# Refining a minibinder against a LuxR family transcriptional regulator

The chosen site on this bacterial LuxR family transcriptional regulator posed a mixed chemical problem. Its largely helical surface placed aromatic rings and methionines among lysines, arginines and acidic residues, so a binder had to cover greasy patches without stranding the charges beside them. All structures and outcomes described here were predicted by computation, and none was measured.

Target sequence: MSRKEELKAAYKQNWHKLRTMGVYQIKNRANGKVFLEASLNLEGTIDRDRMWLTMGGHQNQKLQQEWDTFGAQTFTIEILETLTPTDDPRDYALEAKILLEIWLETLSPYGEKGYLPPPRR

Starting binder, 79 residues: GLTKEEKEAYEKVKKFLKSFPERSEERIRLMLEMVSEFTEEEIEELGKELNDPNAAIKKELLKMTGGNPKLIKFIIENR

A model of the two together, with the target as the first chain:
Amino acid sequence: MSRKEELKAAYKQNWHKLRTMGVYQIKNRANGKVFLEASLNLEGTIDRDRMWLTMGGHQNQKLQQEWDTFGAQTFTIEILETLTPTDDPRDYALEAKILLEIWLETLSPYGEKGYLPPPRR
Amino acid sequence: GLTKEEKEAYEKVKKFLKSFPERSEERIRLMLEMVSEFTEEEIEELGKELNDPNAAIKKELLKMTGGNPKLIKFIIENR
Repeated sequence: MSRKEELKAAYKQNWHKLRTMGVYQIKNRANGKVFLEASLNLEGTIDRDRMWLTMGGHQNQKLQQEWDTFGAQTFTIEILETLTPTDDPRDYALEAKILLEIWLETLSPYGEKGYLPPPRR
Repeated sequence: GLTKEEKEAYEKVKKFLKSFPERSEERIRLMLEMVSEFTEEEIEELGKELNDPNAAIKKELLKMTGGNPKLIKFIIENR
């Protein structure tokens, strides 16, 4: 097996070990504002967000502005809730969306309380 | 040693890698090794296959290092 094929296999194996699904929070501890998102790969999504916030390229502009202003040390990034996979047929994308909707209702991360745009009426 | 340009790239990558948690260390090492062996197109294809949010991290590492195997080996040995 070539080195390329060995690296690809090792990366795939590592990636499959990290299939934690659920909802995570990025919180500004100085003002209590929060950002929420669901993911079927929480660890990878969180690492991607850290990269973009560090580089100044995060899609959420309000979050990016405050990350730059308050500094990365002011923020926490935490998993709020996970979905535990089973052998049963399940639609994990739908379940993660529903889980996110419950957390959005609980935390209401809009306006002065967070970084998400208000829900459409 | 490293050239001036390589030292600057090393410092950028070192600072960039500090933003990731220790739990990601093995995956980051694999990404660095892949960046020295794979093209951007191959990285993108694998990212699509796995629906992998970290394809963007590999692309950024490729941009920072130019895929330079000597620099990447130095980064892995000195992080």

A script chose the substitutions, all in the binder, and each variant was compared with the working design, the best one up to that point.

## 1. Pro21→Gln and Leu30→Lys

Once Pro21→Gln and Leu30→Lys were introduced, the predicted interaction weakened sharply. Loop residue Pro21 had only grazed the target, whereas Leu30, in helix 2, had rested against the target's Ala10, Tyr11 and Asn14. A charge may have suited that patch poorly, but the variant could not be placed reliably enough to tell.

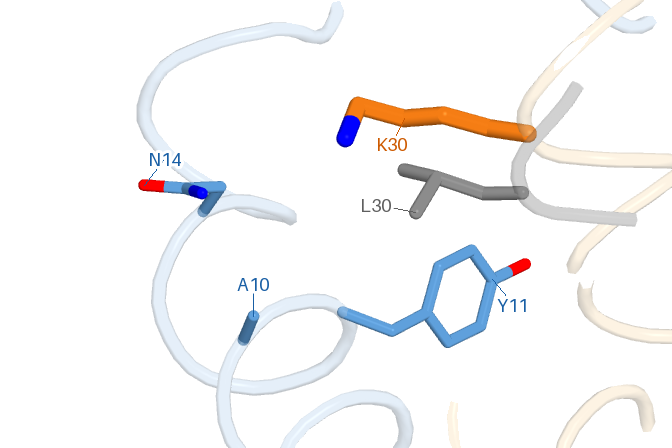
Leu30→Lys beside target Ala10, Tyr11 and Asn14, with the old side chain gray, the new one orange and target residues blue. Throughout, dashed lines are the polar contacts of just the one model drawn; the discussion ignores those that don't recur across predictions.

## 2. Arg23→Asn and Leu50→Met

Arg23→Asn with Leu50→Met amounted to a large downgrade in predicted binding. Loop residue Arg23 had touched the target's Glu43, and Leu50, in helix 3, had met its Tyr11, Lys12 and Trp15. Losing a positive charge near an acid could have mattered, as could methionine's flexibility, but no dependable complex emerged.

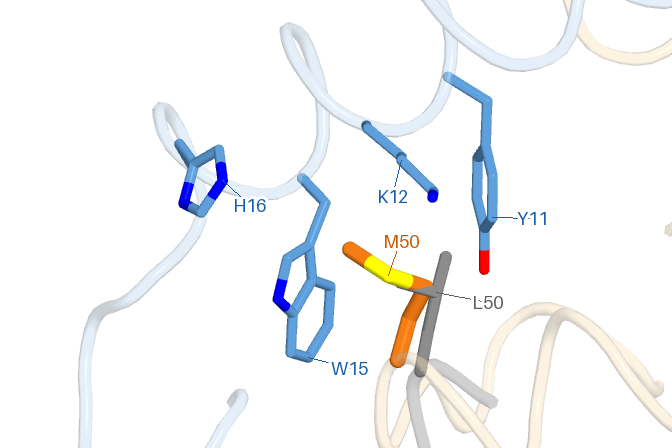
Leu50→Met with target Tyr11, Lys12, Trp15 and His16.

## 3. Arg23→Leu and Leu50→Asn

With Arg23→Leu and Leu50→Asn, modelled binding came out much weaker than for the working design. The binding geometry was again uncertain. Small, polar asparagine would be expected to cover the target's aromatic rings less well than leucine, although the loss of Arg23 confounded that reading.

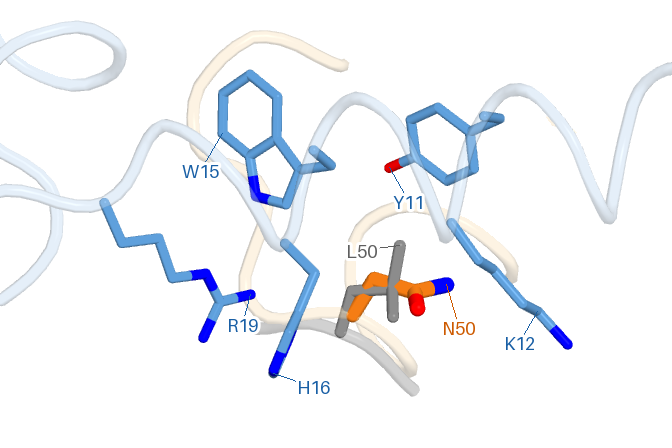
Leu50→Asn with target Tyr11, Lys12, Trp15, His16 and Arg19.

## 4. Leu46→Glu and Glu60→Gln

For Leu46→Glu with Glu60→Gln, the prediction was an improvement on the working design. Leu46, in helix 3, had leaned on the target's Lys8 and Lys12, while glutamate only brushed its Lys8 and Tyr11. Gln60, in helix 4, kept its predecessor's contacts with target Met51 and Met55.

An acid near lysines and a neutral amide against methionines both made chemical sense, but neither was tested alone. Elsewhere, the binder's Asn54 gained a hydrogen bond to target Tyr11, while its Ser24 and Arg27 lost their bonds to target Asp47. This variant became the working design.

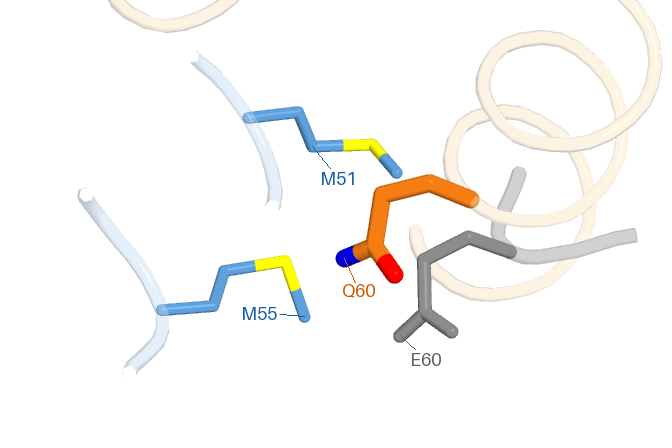
Glu60→Gln with target Met51 and Met55.

## 5. Leu30→Tyr and Met34→Tyr

Relative to the working design, Leu30→Tyr and Met34→Tyr made the predicted interaction neither stronger nor weaker. In helix 2, Tyr30 made only glancing contact where leucine had sat snugly, while Tyr34 kept the target's Tyr11 and also reached its Leu7. Gain and loss may have cancelled, and the pair was not kept.

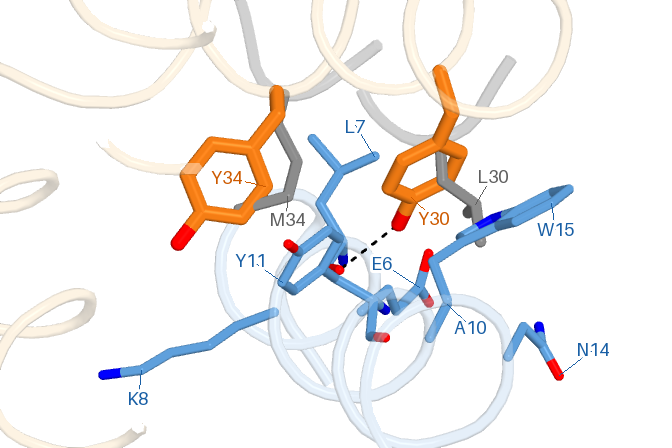
Leu30→Tyr and Met34→Tyr with target Glu6, Leu7, Lys8, Ala10, Tyr11, Asn14 and Trp15.

## 6. Glu26→Trp and Leu50→Phe

Once Glu26→Trp and Leu50→Phe were in place, computed binding weakened greatly. In helix 2, Glu26 had skimmed the target's Asn14, and tryptophan found no lasting partner. Phe50 retained target Lys12 but lost Tyr11. An idle, greasy Trp26 or a poorly seated Phe50 could each have been responsible.

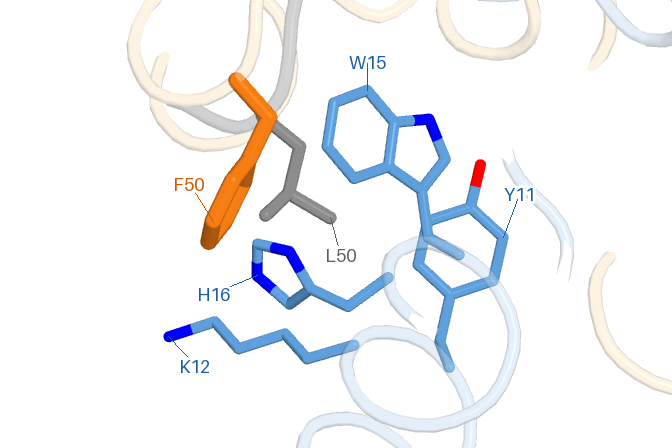
Leu50→Phe with target Tyr11, Lys12, Trp15 and His16.

## 7. Phe38→Trp and Ile57→Tyr

Phe38→Trp with Ile57→Tyr was a severe downgrade to modelled binding. Loop residue Phe38 had nestled against the target's Lys4, Leu7 and Lys8, and Ile57, in helix 4, against its Asp47. Larger rings may have crowded these sites, though the new arrangement was too uncertain to confirm this.

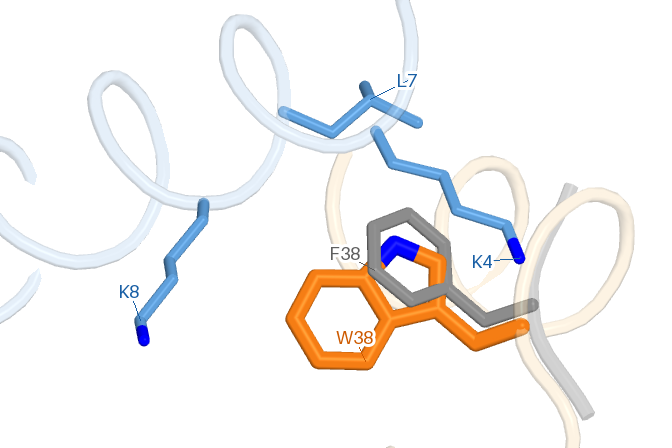
Phe38→Trp with target Lys4, Leu7 and Lys8.

## 8. Asn51→Leu and Ile57→Met

With Asn51→Leu and Ile57→Met, predicted binding came out far weaker, and the complex could not be modelled with confidence. Asn51 had lain at the edge of the target's Trp15. Leucine may have disturbed the binder's loop there, or methionine may have lacked the fit of branched Ile57 beside target Asp47.

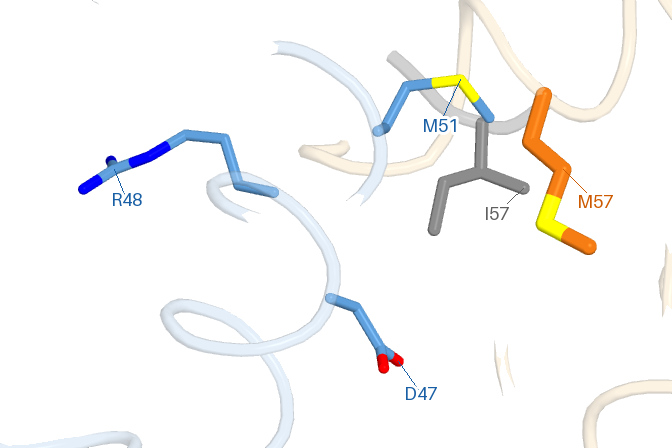
Ile57→Met with target Asp47, Arg48 and Met51.

## 9. Arg23→Leu and Lys58→Met

Arg23→Leu with Lys58→Met registered as a large predicted regression. In the working design, Arg23 formed a salt bridge with the target's Asp47, and Lys58, in helix 4, lay against its Tyr11. Both substitutions removed positive charge, and leucine could not sustain the bridge, but no trustworthy structure showed which loss mattered.

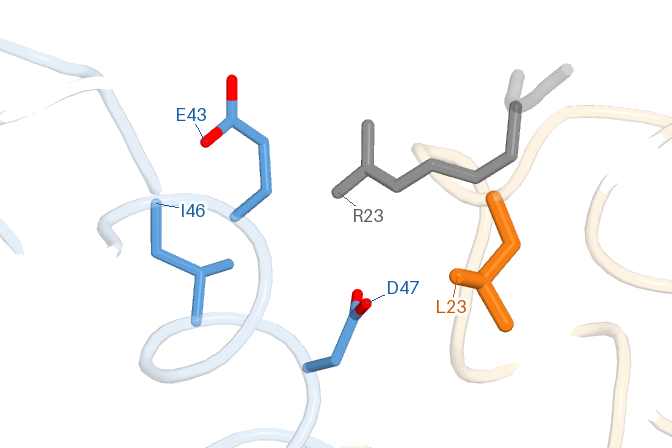
Arg23→Leu with target Glu43, Ile46 and Asp47.

## 10. Ser19→Arg and Glu46→His

Relative to the working design, Ser19→Arg and Glu46→His made the computed interaction much weaker. Ser19, in helix 1, had just reached the target's Arg50. Arginine instead met target Thr54, and His46 settled against target Lys8. These contacts did not explain the drop, though adding positive charge and removing an acid near basic target residues might have.

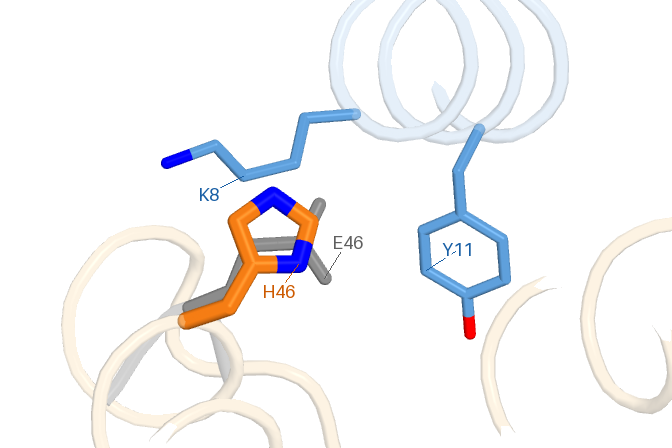
Glu46→His with target Lys8 and Tyr11.

## 11. Ser19→Leu and Leu50→Tyr

Once Ser19→Leu and Leu50→Tyr were introduced, the predicted interaction strengthened. Leu19 traded serine's faint contact with target Arg50 for a place against target Thr54. Tyr50 held the target's Tyr11 and Lys12 and reached Trp15, which leucine had ceased to touch in the working design. The binder's Glu49 regained a salt bridge to target Lys12, and Arg27 replaced Arg23 as the partner of target Asp47.

Leucine could cover threonine's methyl group without adding charge, while tyrosine offered a broad ring with a polar tip. Since phenylalanine had lost contact here, the hydroxyl may have mattered, but the different accompanying substitutions left that unproven. Both changes were carried forward.

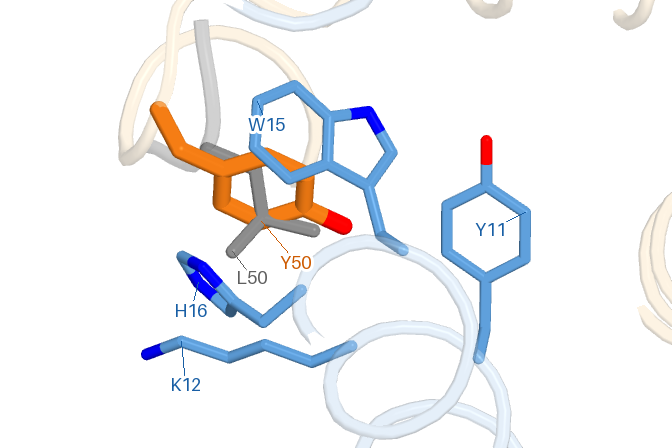
Leu50→Tyr with target Tyr11, Lys12, Trp15 and His16.

## 12. Glu33→Met and Tyr50→Asp

Glu33→Met with Tyr50→Asp proved a major downgrade in the prediction. Met33, in helix 2, still touched the target's Leu7 but gave up glutamate's salt bridge to its Arg3. Asp50 bridged to target Lys12, as the binder's Glu49 let go of it, and abandoned target Tyr11 and Trp15. The new ion pair apparently could not repay these losses.

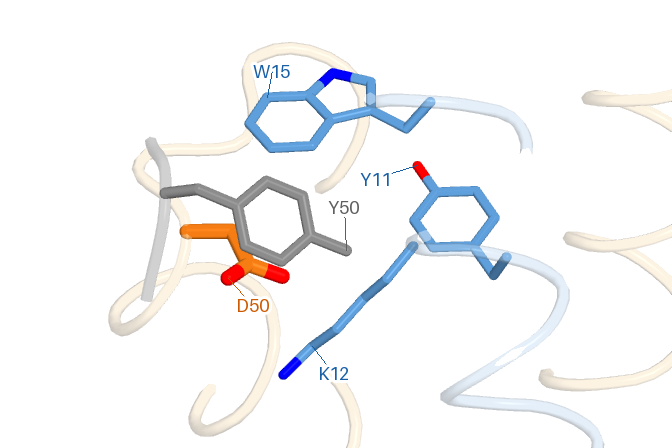
Tyr50→Asp with target Tyr11, Lys12 and Trp15.

## 13. Ala56→Trp and Lys58→Phe

With Ala56→Trp and Lys58→Phe, modelled binding came out much weaker. In helix 4, Ala56 had fitted against the target's Arg48 and Trp52, whereas tryptophan met its Met51 instead. Phe58 stayed on target Tyr11, but the binder's Asp52 no longer lay against that ring. The added bulk may have shifted the surrounding fit.

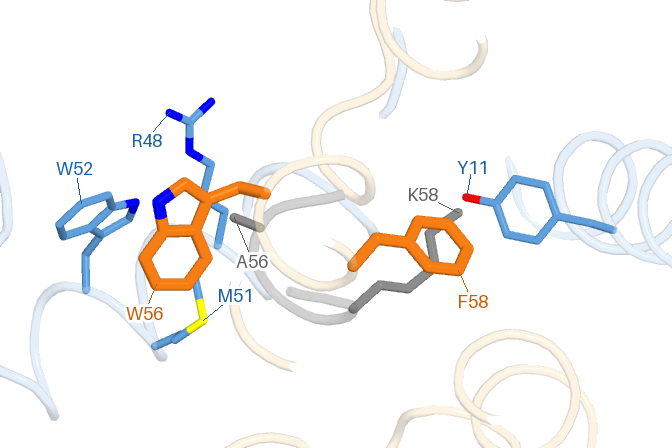
Ala56→Trp and Lys58→Phe with target Tyr11, Arg48, Met51 and Trp52.

## 14. Lys59→Leu and Leu62→Lys

For Lys59→Leu with Leu62→Lys, the prediction showed essentially no change. Neither helix 4 position engaged the target consistently, before or after, which probably explained the tolerance. The working design was retained.

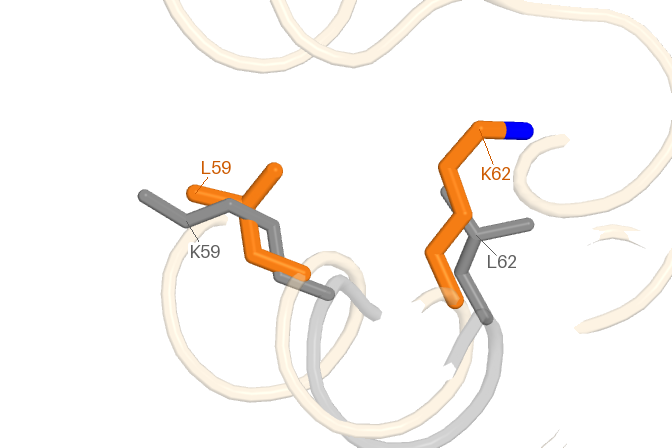
Lys59→Leu and Leu62→Lys, with no target residue near enough to draw.

## 15. Leu19→Ala and Arg23→Tyr

Relative to the working design, Leu19→Ala and Arg23→Tyr made the predicted interaction far weaker, leaving no credible docked structure. Alanine was probably too short to replace leucine against the target's Thr54. Arg23 had only skirted target Glu43, yet every variant replacing it had fared badly, always alongside another substitution.

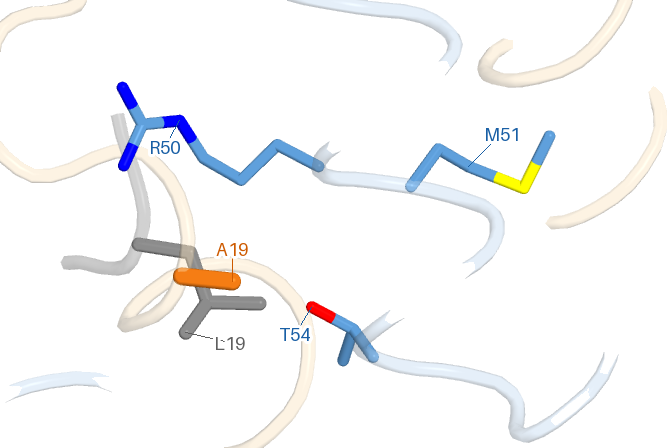
Leu19→Ala with target Arg50, Met51 and Thr54.

## 16. Arg27→Leu and Ala56→Glu

Once Arg27→Leu and Ala56→Glu were introduced, computed binding persisted about unaltered. Position 27, in helix 2, exchanged its salt bridge to target Asp47 for contact with target Tyr11, but the binder's Arg23 took over the bridge, perhaps cushioning the loss. Glu56 stayed against target Arg48 and hydrogen-bonded to target Trp52, so this position could accept more than alanine. Neither change was kept.

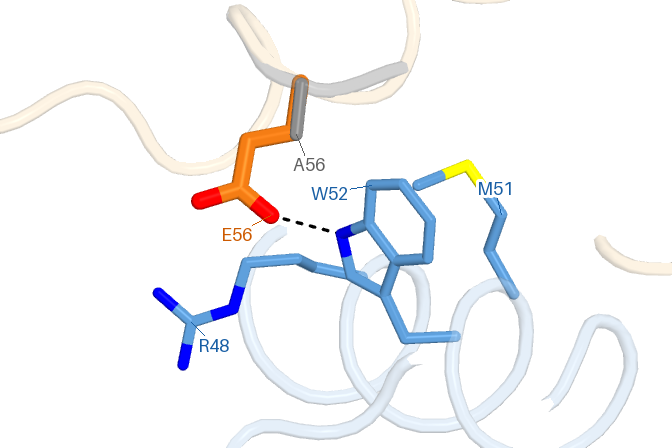
Ala56→Glu with target Arg48, Met51 and Trp52.

## 17. Gly1→Ser and Phe16→Ile

Gly1→Ser with Phe16→Ile was roughly neutral for predicted binding and was set aside. The binder's first residue remained free of the target. In helix 1, Ile16 kept phenylalanine's contact with target Met51 and added Met55, suggesting that a nonpolar side chain sufficed without a ring.

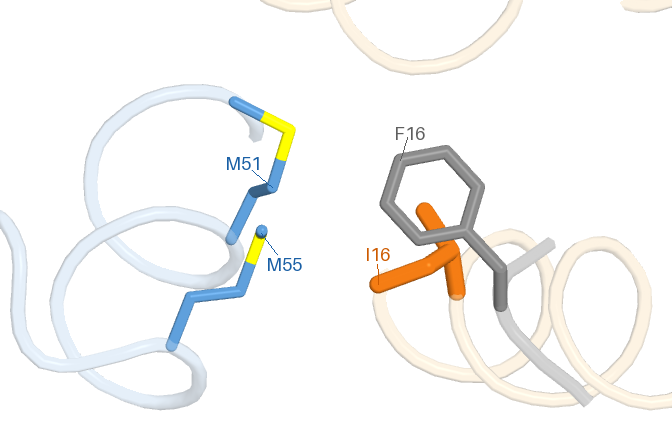
Phe16→Ile with target Met51 and Met55.

## 18. Glu46→Leu and Tyr50→Asn

With Glu46→Leu and Tyr50→Asn, modelled binding came out far weaker. Leu46 touched the target's Lys8 as glutamate had, but without a complementary charge. Asn50 kept target Tyr11 while losing Lys12 and Trp15, and the binder's Glu49 lost its salt bridge. Reduced coverage and poorer charge matching may both have contributed.

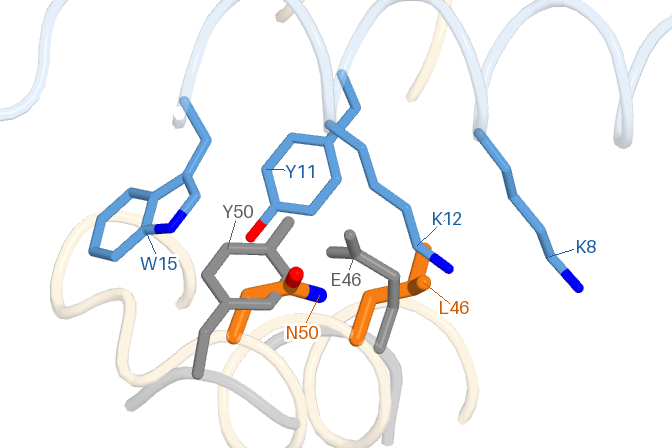
Glu46→Leu and Tyr50→Asn with target Lys8, Tyr11, Lys12 and Trp15.

## The final design

The best design was variant 11, carrying Ser19→Leu, Leu46→Glu, Leu50→Tyr and Glu60→Gln. It was predicted to bind far better than the starting binder, and its interface was modelled with confidence.

Final sequence: GLTKEEKEAYEKVKKFLKLFPERSEERIRLMLEMVSEFTEEEIEEEGKEYNDPNAAIKKQLLKMTGGNPKLIKFIIENR

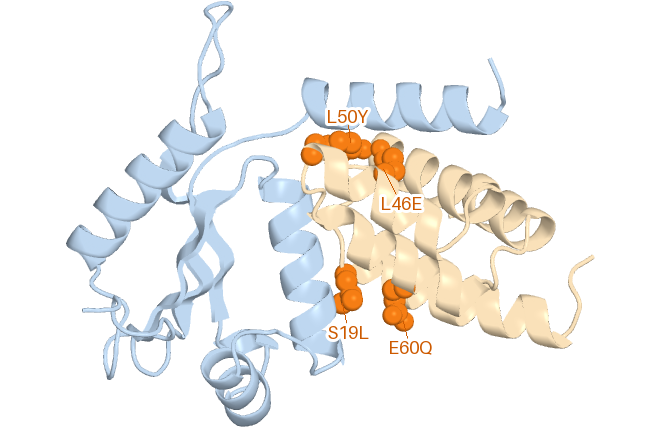
The final complex, with the target pale blue, the binder pale orange and side chains that differ from the start as orange spheres.

## What this target wants from a binder

The predictions favored close coverage of the target's Tyr11 and Trp15. The binder's Leu30, Met31, Met34, Tyr50 and Lys58 surrounded target Tyr11, its Asp52 and Asn54 supplied hydrogen bonds, and Tyr50 and Asp52 also reached target Trp15. Around the target's Met51, Thr54 and Met55, the preferred binder residues were uncharged: nonpolar at 16, 19, 20 and 57, and glutamine at 60.

The target's basic Arg3, Lys4, Lys8 and Lys12 were matched by binder glutamates at 33, 37, 42, 46 and 49, with Phe38 covering target Leu7. Target Asp47 was usually paired with a binder arginine, at either 23 or 27.

The predictions disfavored variants with small polar residues at binder position 50, larger rings at 38, 56 or 57, lysine at 30, or replacements for Arg23, Glu46 or Lys58. Because substitutions always came in pairs, these preferences remained inferences about any single position.